Editing a minibinder against an Acinetobacter SRPBCC family protein

The starting design is a 73-residue helical minibinder that lays its second helix and a neighboring loop across a largely hydrophobic patch of its target, an SRPBCC family protein from the Acinetobacter calcoaceticus/baumannii complex. All structures and outcomes here are computed, and none is measured.

Target: MVTIEHAFLIPAEIDKVFKYLANPGNDASWQLSCKHSELLDTTPRVGSKYELNLSFASRELAFKGEITHLVPNELYAFQVLEGPFYYKGTYRFKQHPEGTWIEWLFEAEPGGFFGVFPNALLKKMVLAQFKKDLANLQALAQKGGTYEAVSTQTQEIEEPSVEVKNHCRR

Starting design: QLSVKEMLQIVIRFFRQNGFPFDIPPDYPDDELYFILEFAMAAAERLAEEDEDEDDAADAKRIIRRLRRLARQ

Binder Phe39 sits among target Phe113, Phe114, Phe117 and Leu122. At the edges, binder Glu32 and Glu50 form salt bridges with target Arg59 and Lys124, respectively. Each variant is made from the best design so far, the incumbent, and compared with it. Edits carry forward only when the variant replaces it.

What happens with F20L and Y28R? In the binder's loop, Phe20 rests on target Ala120, Leu121 and Lys124, and Tyr28 on target Phe113 and Val116.

Result: Predicted binding is reduced. Binder Leu20 keeps the same partners, while Arg28 trades its packing for a hydrogen bond to the backbone of target Gly112. Losing aromatic surface at either site may be the cost.

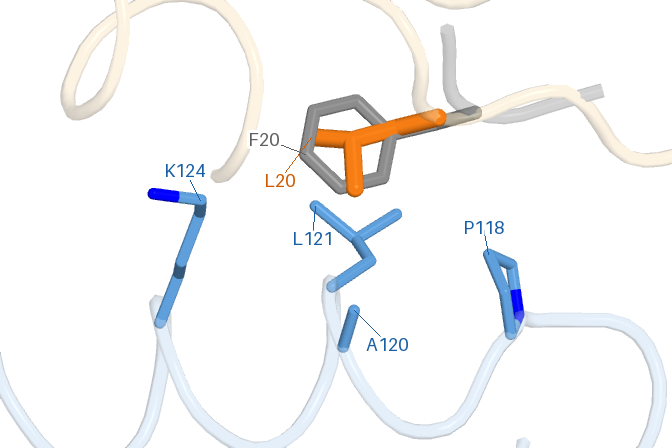
F20L, old side chain gray and new orange, with target Pro118, Ala120, Leu121 and Lys124 in blue. The close-ups each come from a single predicted structure, whose polar contacts are dashed; the discussion ignores those that don't recur across predictions.

How do F22M and R46Y fare? Binder loop residue Phe22 covers target Val116, Phe117 and Pro118. Arg46, on the binder's second helix, touches target Met125 and Ala128, near the like-charged Lys132.

Result: The calculation disfavors the variant. Binder Met22 retains those loop contacts, and Tyr46 meets target Met125 and hydrogen-bonds to Gln129. Both edge salt bridges disappear, which may outweigh the new bond.

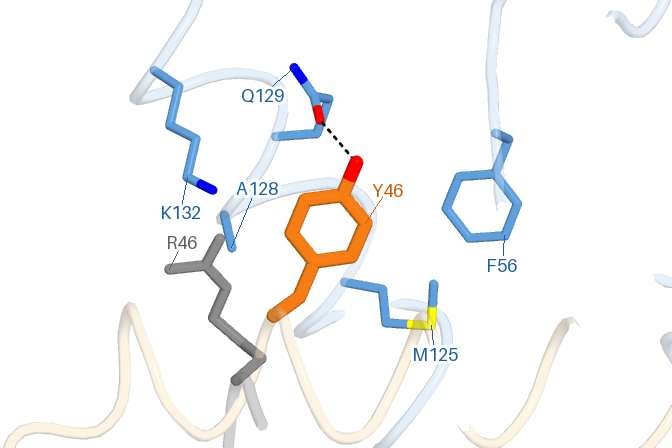
R46Y with target Phe56, Met125, Ala128, Gln129 and Lys132.

What follows from F39V and A43G? On the binder's second helix, Phe39 occupies the target's phenylalanine cluster, and Ala43 faces target Leu121 and Met125.

Result: Predicted binding is reduced. Binder Val39 reaches only target Phe117, and Gly43 just grazes target Met125. Both edits remove nonpolar surface, and glycine may also loosen the helix.

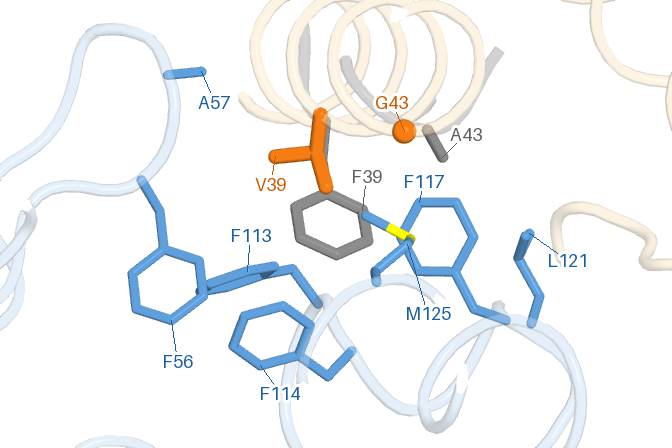
F39V and A43G with target Phe56, Ala57, Phe113, Phe114, Phe117, Leu121 and Met125.

What about F22R and F39L, which replace two binder rings that both touch target Phe117?

Result: The variant is strongly disfavored by the calculation, which cannot place it reliably. A charge against a hydrophobic surface and a smaller side chain in the cluster are both plausible causes.

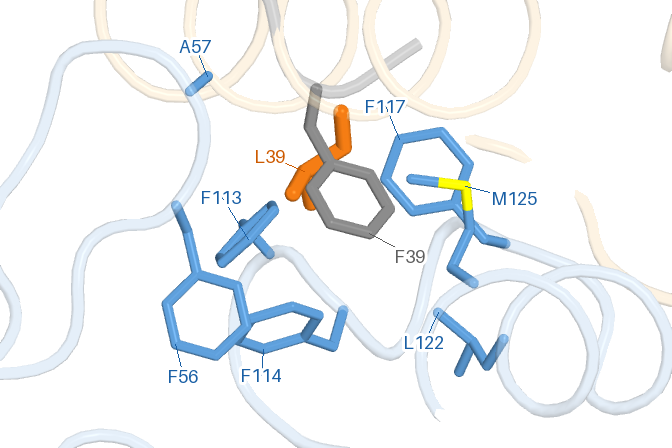
F39L, laid onto the incumbent's pose, with target Phe56, Phe113, Phe114 and Phe117.

How does the design respond to F15V and F39R? Phe15, on the binder's first helix, leans on target Leu121, while binder Phe39 sits in the cluster.

Result: Predicted binding is greatly reduced, and no trustworthy complex emerges. Burying arginine among phenylalanines is probably costly, though the shorter valine may contribute.

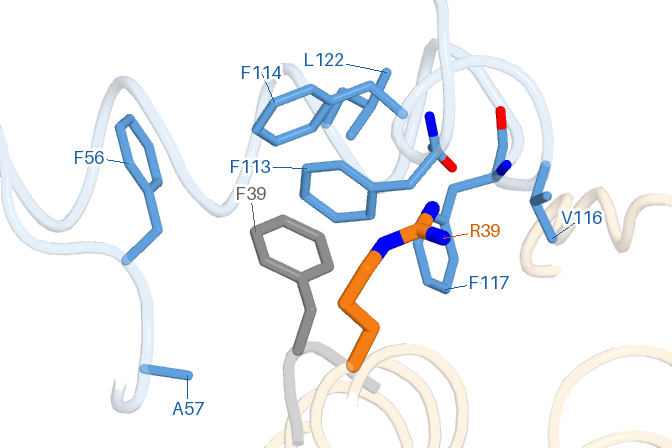
F39R, laid onto the incumbent's pose, with target Phe56, Phe113, Phe114 and Phe117.

What do F15A and E50R do? Binder Phe15 contacts target Leu121, and Glu50, on the binder's second helix, pairs with target Lys124.

Result: The calculation heavily disfavors the pair and leaves the binder's position uncertain. Presumably alanine gives up packing while arginine turns an attraction into a repulsion.

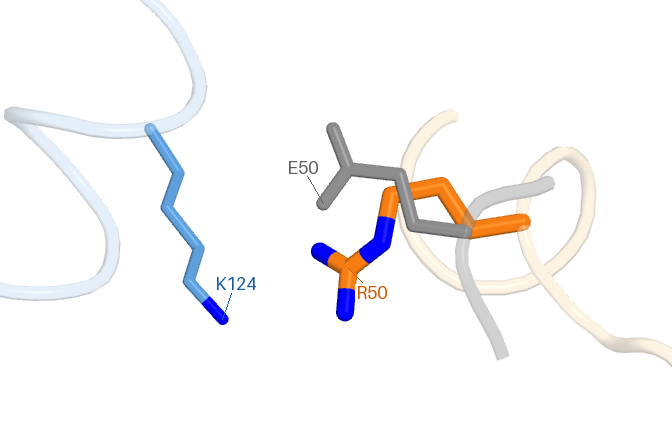
E50R with target Lys124.

What comes of D31Q and A40Y? Binder loop residue Asp31 has no lasting target contact, and Ala40, on the second helix, lies against target Phe117.

Result: Predicted binding is sharply reduced. There is no dependable arrangement to inspect, but tyrosine may be too bulky for the space alanine occupies.

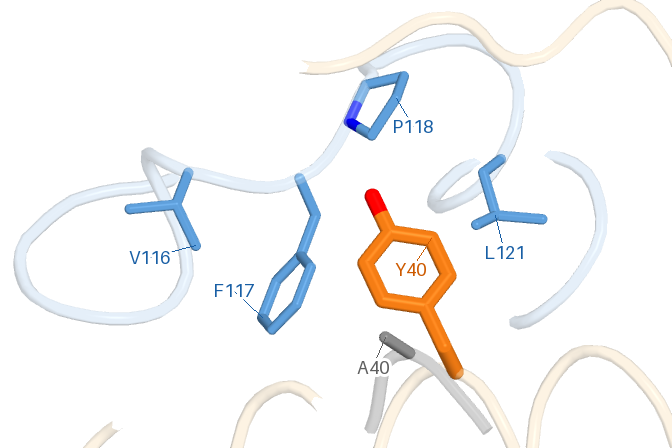
A40Y with target Val116, Phe117, Pro118 and Leu121.

How do F20Y and R46V compare with the incumbent? Binder Phe20 lies on target Ala120, Leu121 and Lys124, and binder Arg46 on target Met125 and Ala128, close to Lys132.

Result: Predicted binding is improved, and both edits carry forward. Binder Tyr20 and Val46 keep their predecessors' packing partners, and Phe39 adds target Met125. Removing a positive charge near target Lys132 may help, but so may the tyrosine. The earlier variant with R46Y also removed that charge, so removal alone guarantees nothing.

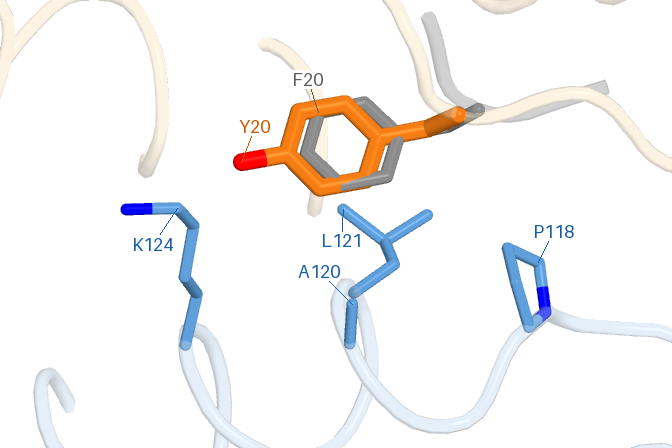
F20Y with target Pro118, Ala120, Leu121 and Lys124.

What is the effect of F22L and F35L? Binder Phe22 spans target Val116, Phe117 and Pro118, and Phe35, on the binder's second helix, rests against target Arg59.

Result: The variant is favored by the calculation and becomes the incumbent. Binder Leu22 keeps only target Phe117, and Leu35 brushes target Arg59 and Phe113. However, binder Asp23 gains a hydrogen bond with target Val116, backbone to backbone, and binder Phe39 reaches target Phe56 and Ala57. The smaller side chains may let the binder settle more snugly.

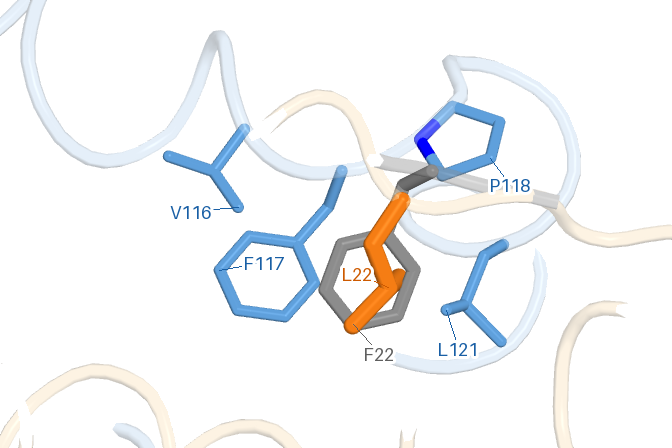
F22L with target Val116, Phe117, Pro118 and Leu121.

What happens with Y20A and F39W? Binder Tyr20 covers target Ala120, Leu121 and Lys124, while binder Phe39 fills the cluster, now including target Phe56.

Result: Predicted binding is greatly reduced. Binder Ala20 only skims target Pro118, whereas Trp39 keeps most partners but loses target Ala57. The missing tyrosine ring looks the likelier cause, although tryptophan's bulk could matter too.

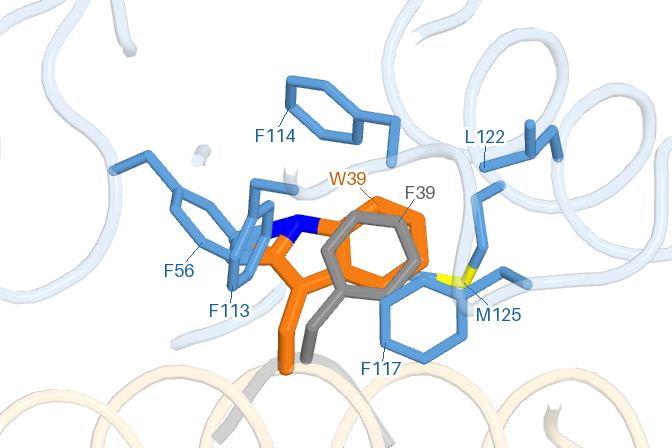
F39W, with the old binder laid onto the new pose, among target Phe56, Phe113, Phe114 and Phe117.

What about I24V and R68E? Binder loop residue Ile24 lightly touches target Val116, and Arg68, on the binder's third helix, makes no persistent target contact.

Result: Predicted binding is essentially unchanged, so the incumbent stays. Both positions remain peripheral, which probably explains their tolerance. A new salt bridge from binder Glu52 to target Lys124 brings no evident gain.

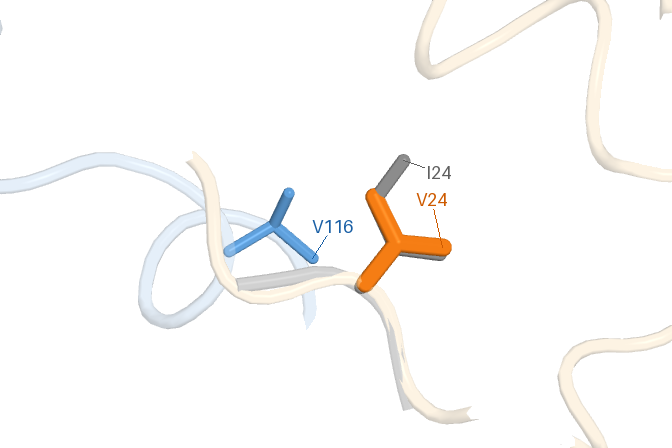
I24V with target Val116.

How do A42V and D56V fare? Ala42, on the binder's second helix, touches target Ala57, while Asp56, on its third, has no regular target partner.

Result: The calculation favors the variant, making it the incumbent. Binder Val42 stays on target Ala57, and binder Val56 remains uninvolved. Binder Tyr20 adds target Pro118, and binder Asp51 takes over the salt bridge to target Lys124 from Glu50. Fuller packing at position 42 is a plausible reason, though neither edit is tested alone.

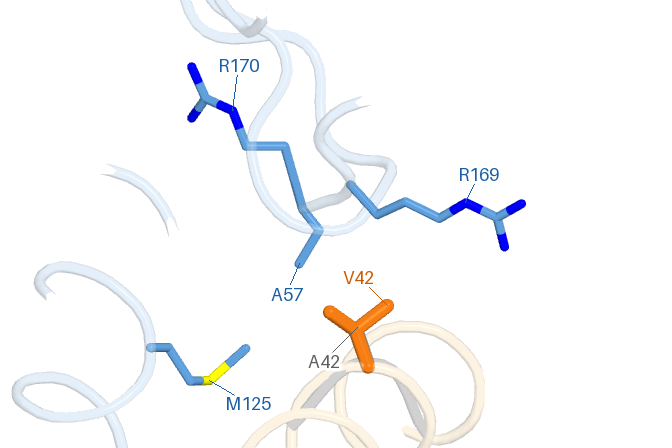
A42V with target Ala57, Met125, Arg169 and Arg170.

What follows from Y20A and E50D? Binder Tyr20 now lies across target Pro118, Ala120, Leu121 and Lys124, and binder Glu50 against target Ala128.

Result: Predicted binding is reduced. Binder Ala20 scarcely reaches target Pro118 and Leu121. Binder Asp50 pairs with target Lys124 but only replaces Asp51 in that role, so it probably cannot repay the lost ring.

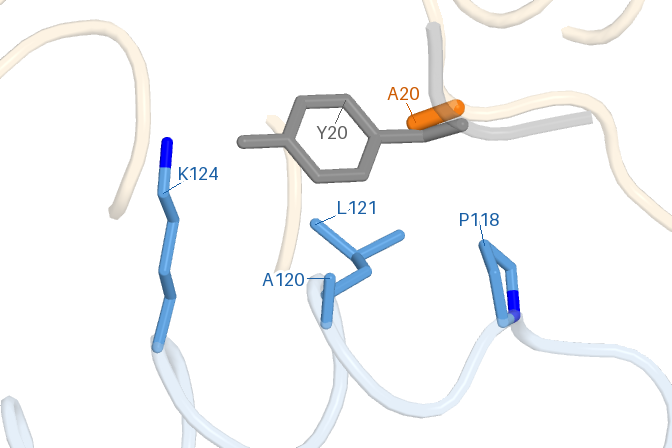
Y20A with target Pro118, Ala120, Leu121 and Lys124.

What do F15L and D51N do? Binder Phe15 touches target Leu121, and binder loop residue Asp51 pairs with target Lys124.

Result: This variant is disfavored by the calculation. Binder Leu15 still meets target Leu121, but Asn51 loses the salt bridge, and binder Phe39 slips from target Arg59, Leu122 and Met125. Either the lost charge or the looser packing could be responsible.

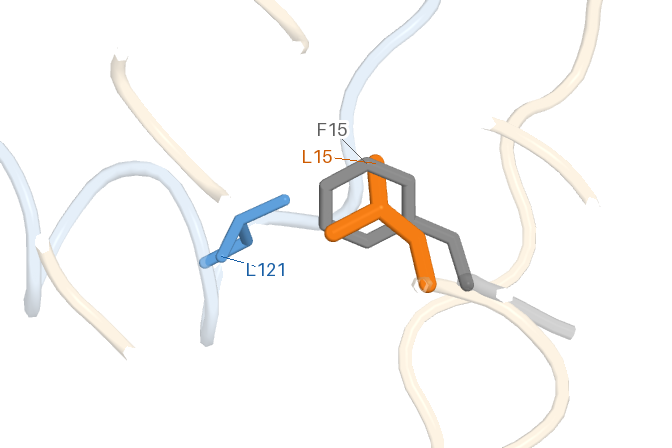
F15L with target Leu121.

How does the design respond to V46I and E50V? Binder Val46 contacts target Lys124, Met125 and Ala128, and binder Glu50 shares Ala128.

Result: Predicted binding is about the same, and the incumbent is retained. Binder Ile46 keeps target Met125, and Val50 grazes target Ala128. The glutamate may be dispensable because it no longer supplies the salt bridge.

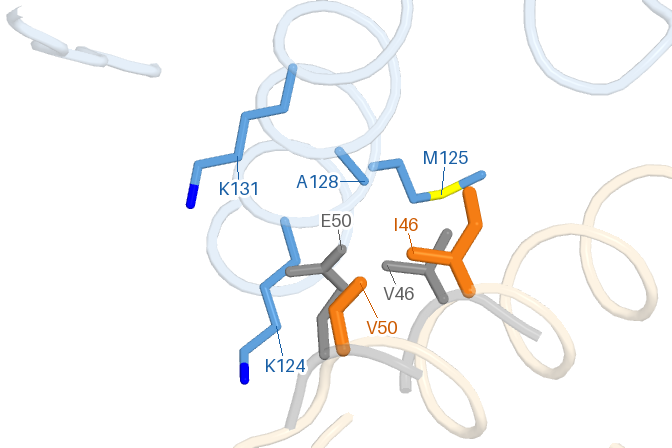
V46I and E50V with target Lys124, Met125, Ala128 and Lys131.

What comes of Y20N and Y28H? Binder Tyr20 covers the patch around target Leu121, while binder Tyr28 now makes only glancing contact with target Phe113.

Result: The calculation strongly disfavors the pair. Binder Asn20 has no lasting partner, and His28 makes a backbone hydrogen bond with target Arg59. Binder Glu38 gains polar contacts with target Ser58 and Arg59, but these apparently cannot replace the tyrosine's packing.

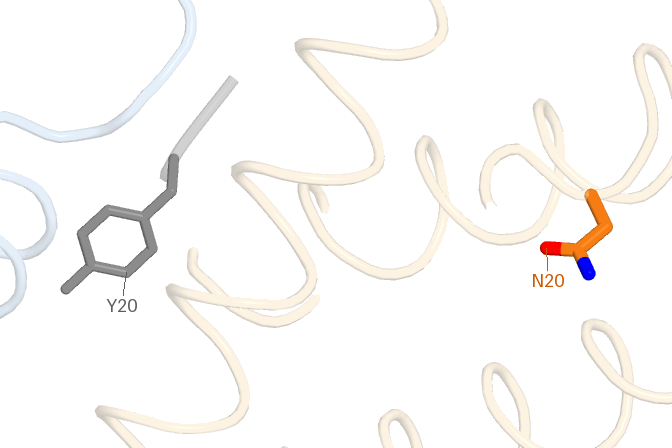
Y20N, with the old binder laid onto the new pose.

What is the effect of Y20H and A40V? Binder Tyr20 rests on target Pro118, Ala120, Leu121 and Lys124, and binder Ala40 just reaches target Phe117.

Result: Predicted binding is greatly reduced. Binder His20 only brushes target Pro118 and Leu121. Binder Val40 presses on target Phe117, while Phe39 loses target Leu122 and Met125. Histidine may be too small and polar, and valine may push the helix outward.

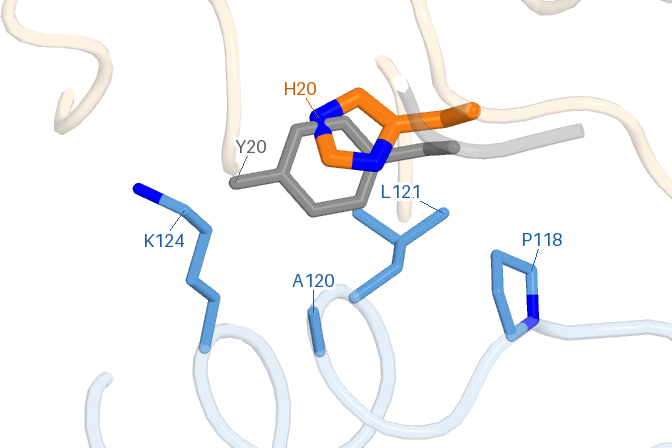
Y20H with target Pro118, Ala120, Leu121 and Lys124.

The best design overall carries F20Y, F22L, F35L, A42V, R46V and D56V. Its predicted binding is greatly improved over the start, and its interface is modelled with confidence.

Final design: QLSVKEMLQIVIRFFRQNGYPLDIPPDYPDDELYLILEFAMVAAEVLAEEDEDEDVAADAKRIIRRLRRLARQ

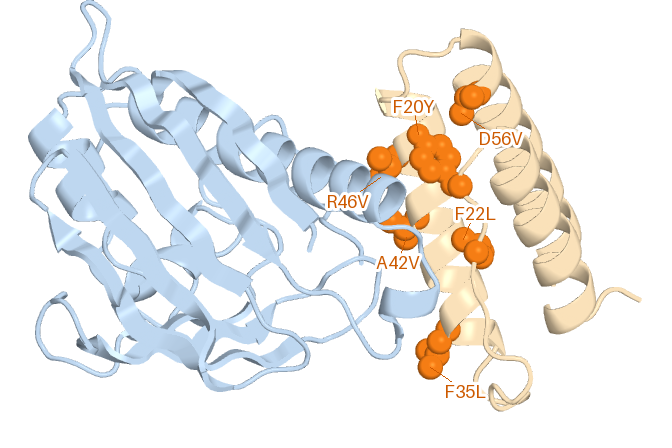
The final complex, target pale blue and binder pale orange, with side chains that differ from the start as orange spheres.

Because the edits come in pairs, lessons about single positions are inferences. The predictions favor a binder with phenylalanine at 39 in the target's aromatic cluster, tyrosine at 20 over target Pro118, Ala120, Leu121 and Lys124, and phenylalanine at 15 beside target Leu121. Around these they favor modest hydrophobic side chains: leucine at 22 and 35, valine at 42, valine or isoleucine at 46, and alanine at 40 and 43. A backbone hydrogen bond to target Val116 and acidic residues near target Lys124 complete the interface. The predictions argue against shrinking the three aromatic residues, placing charge at 22 or 39, adding bulk at 39 or 40, and presenting positive charge to target Lys124 or Lys132.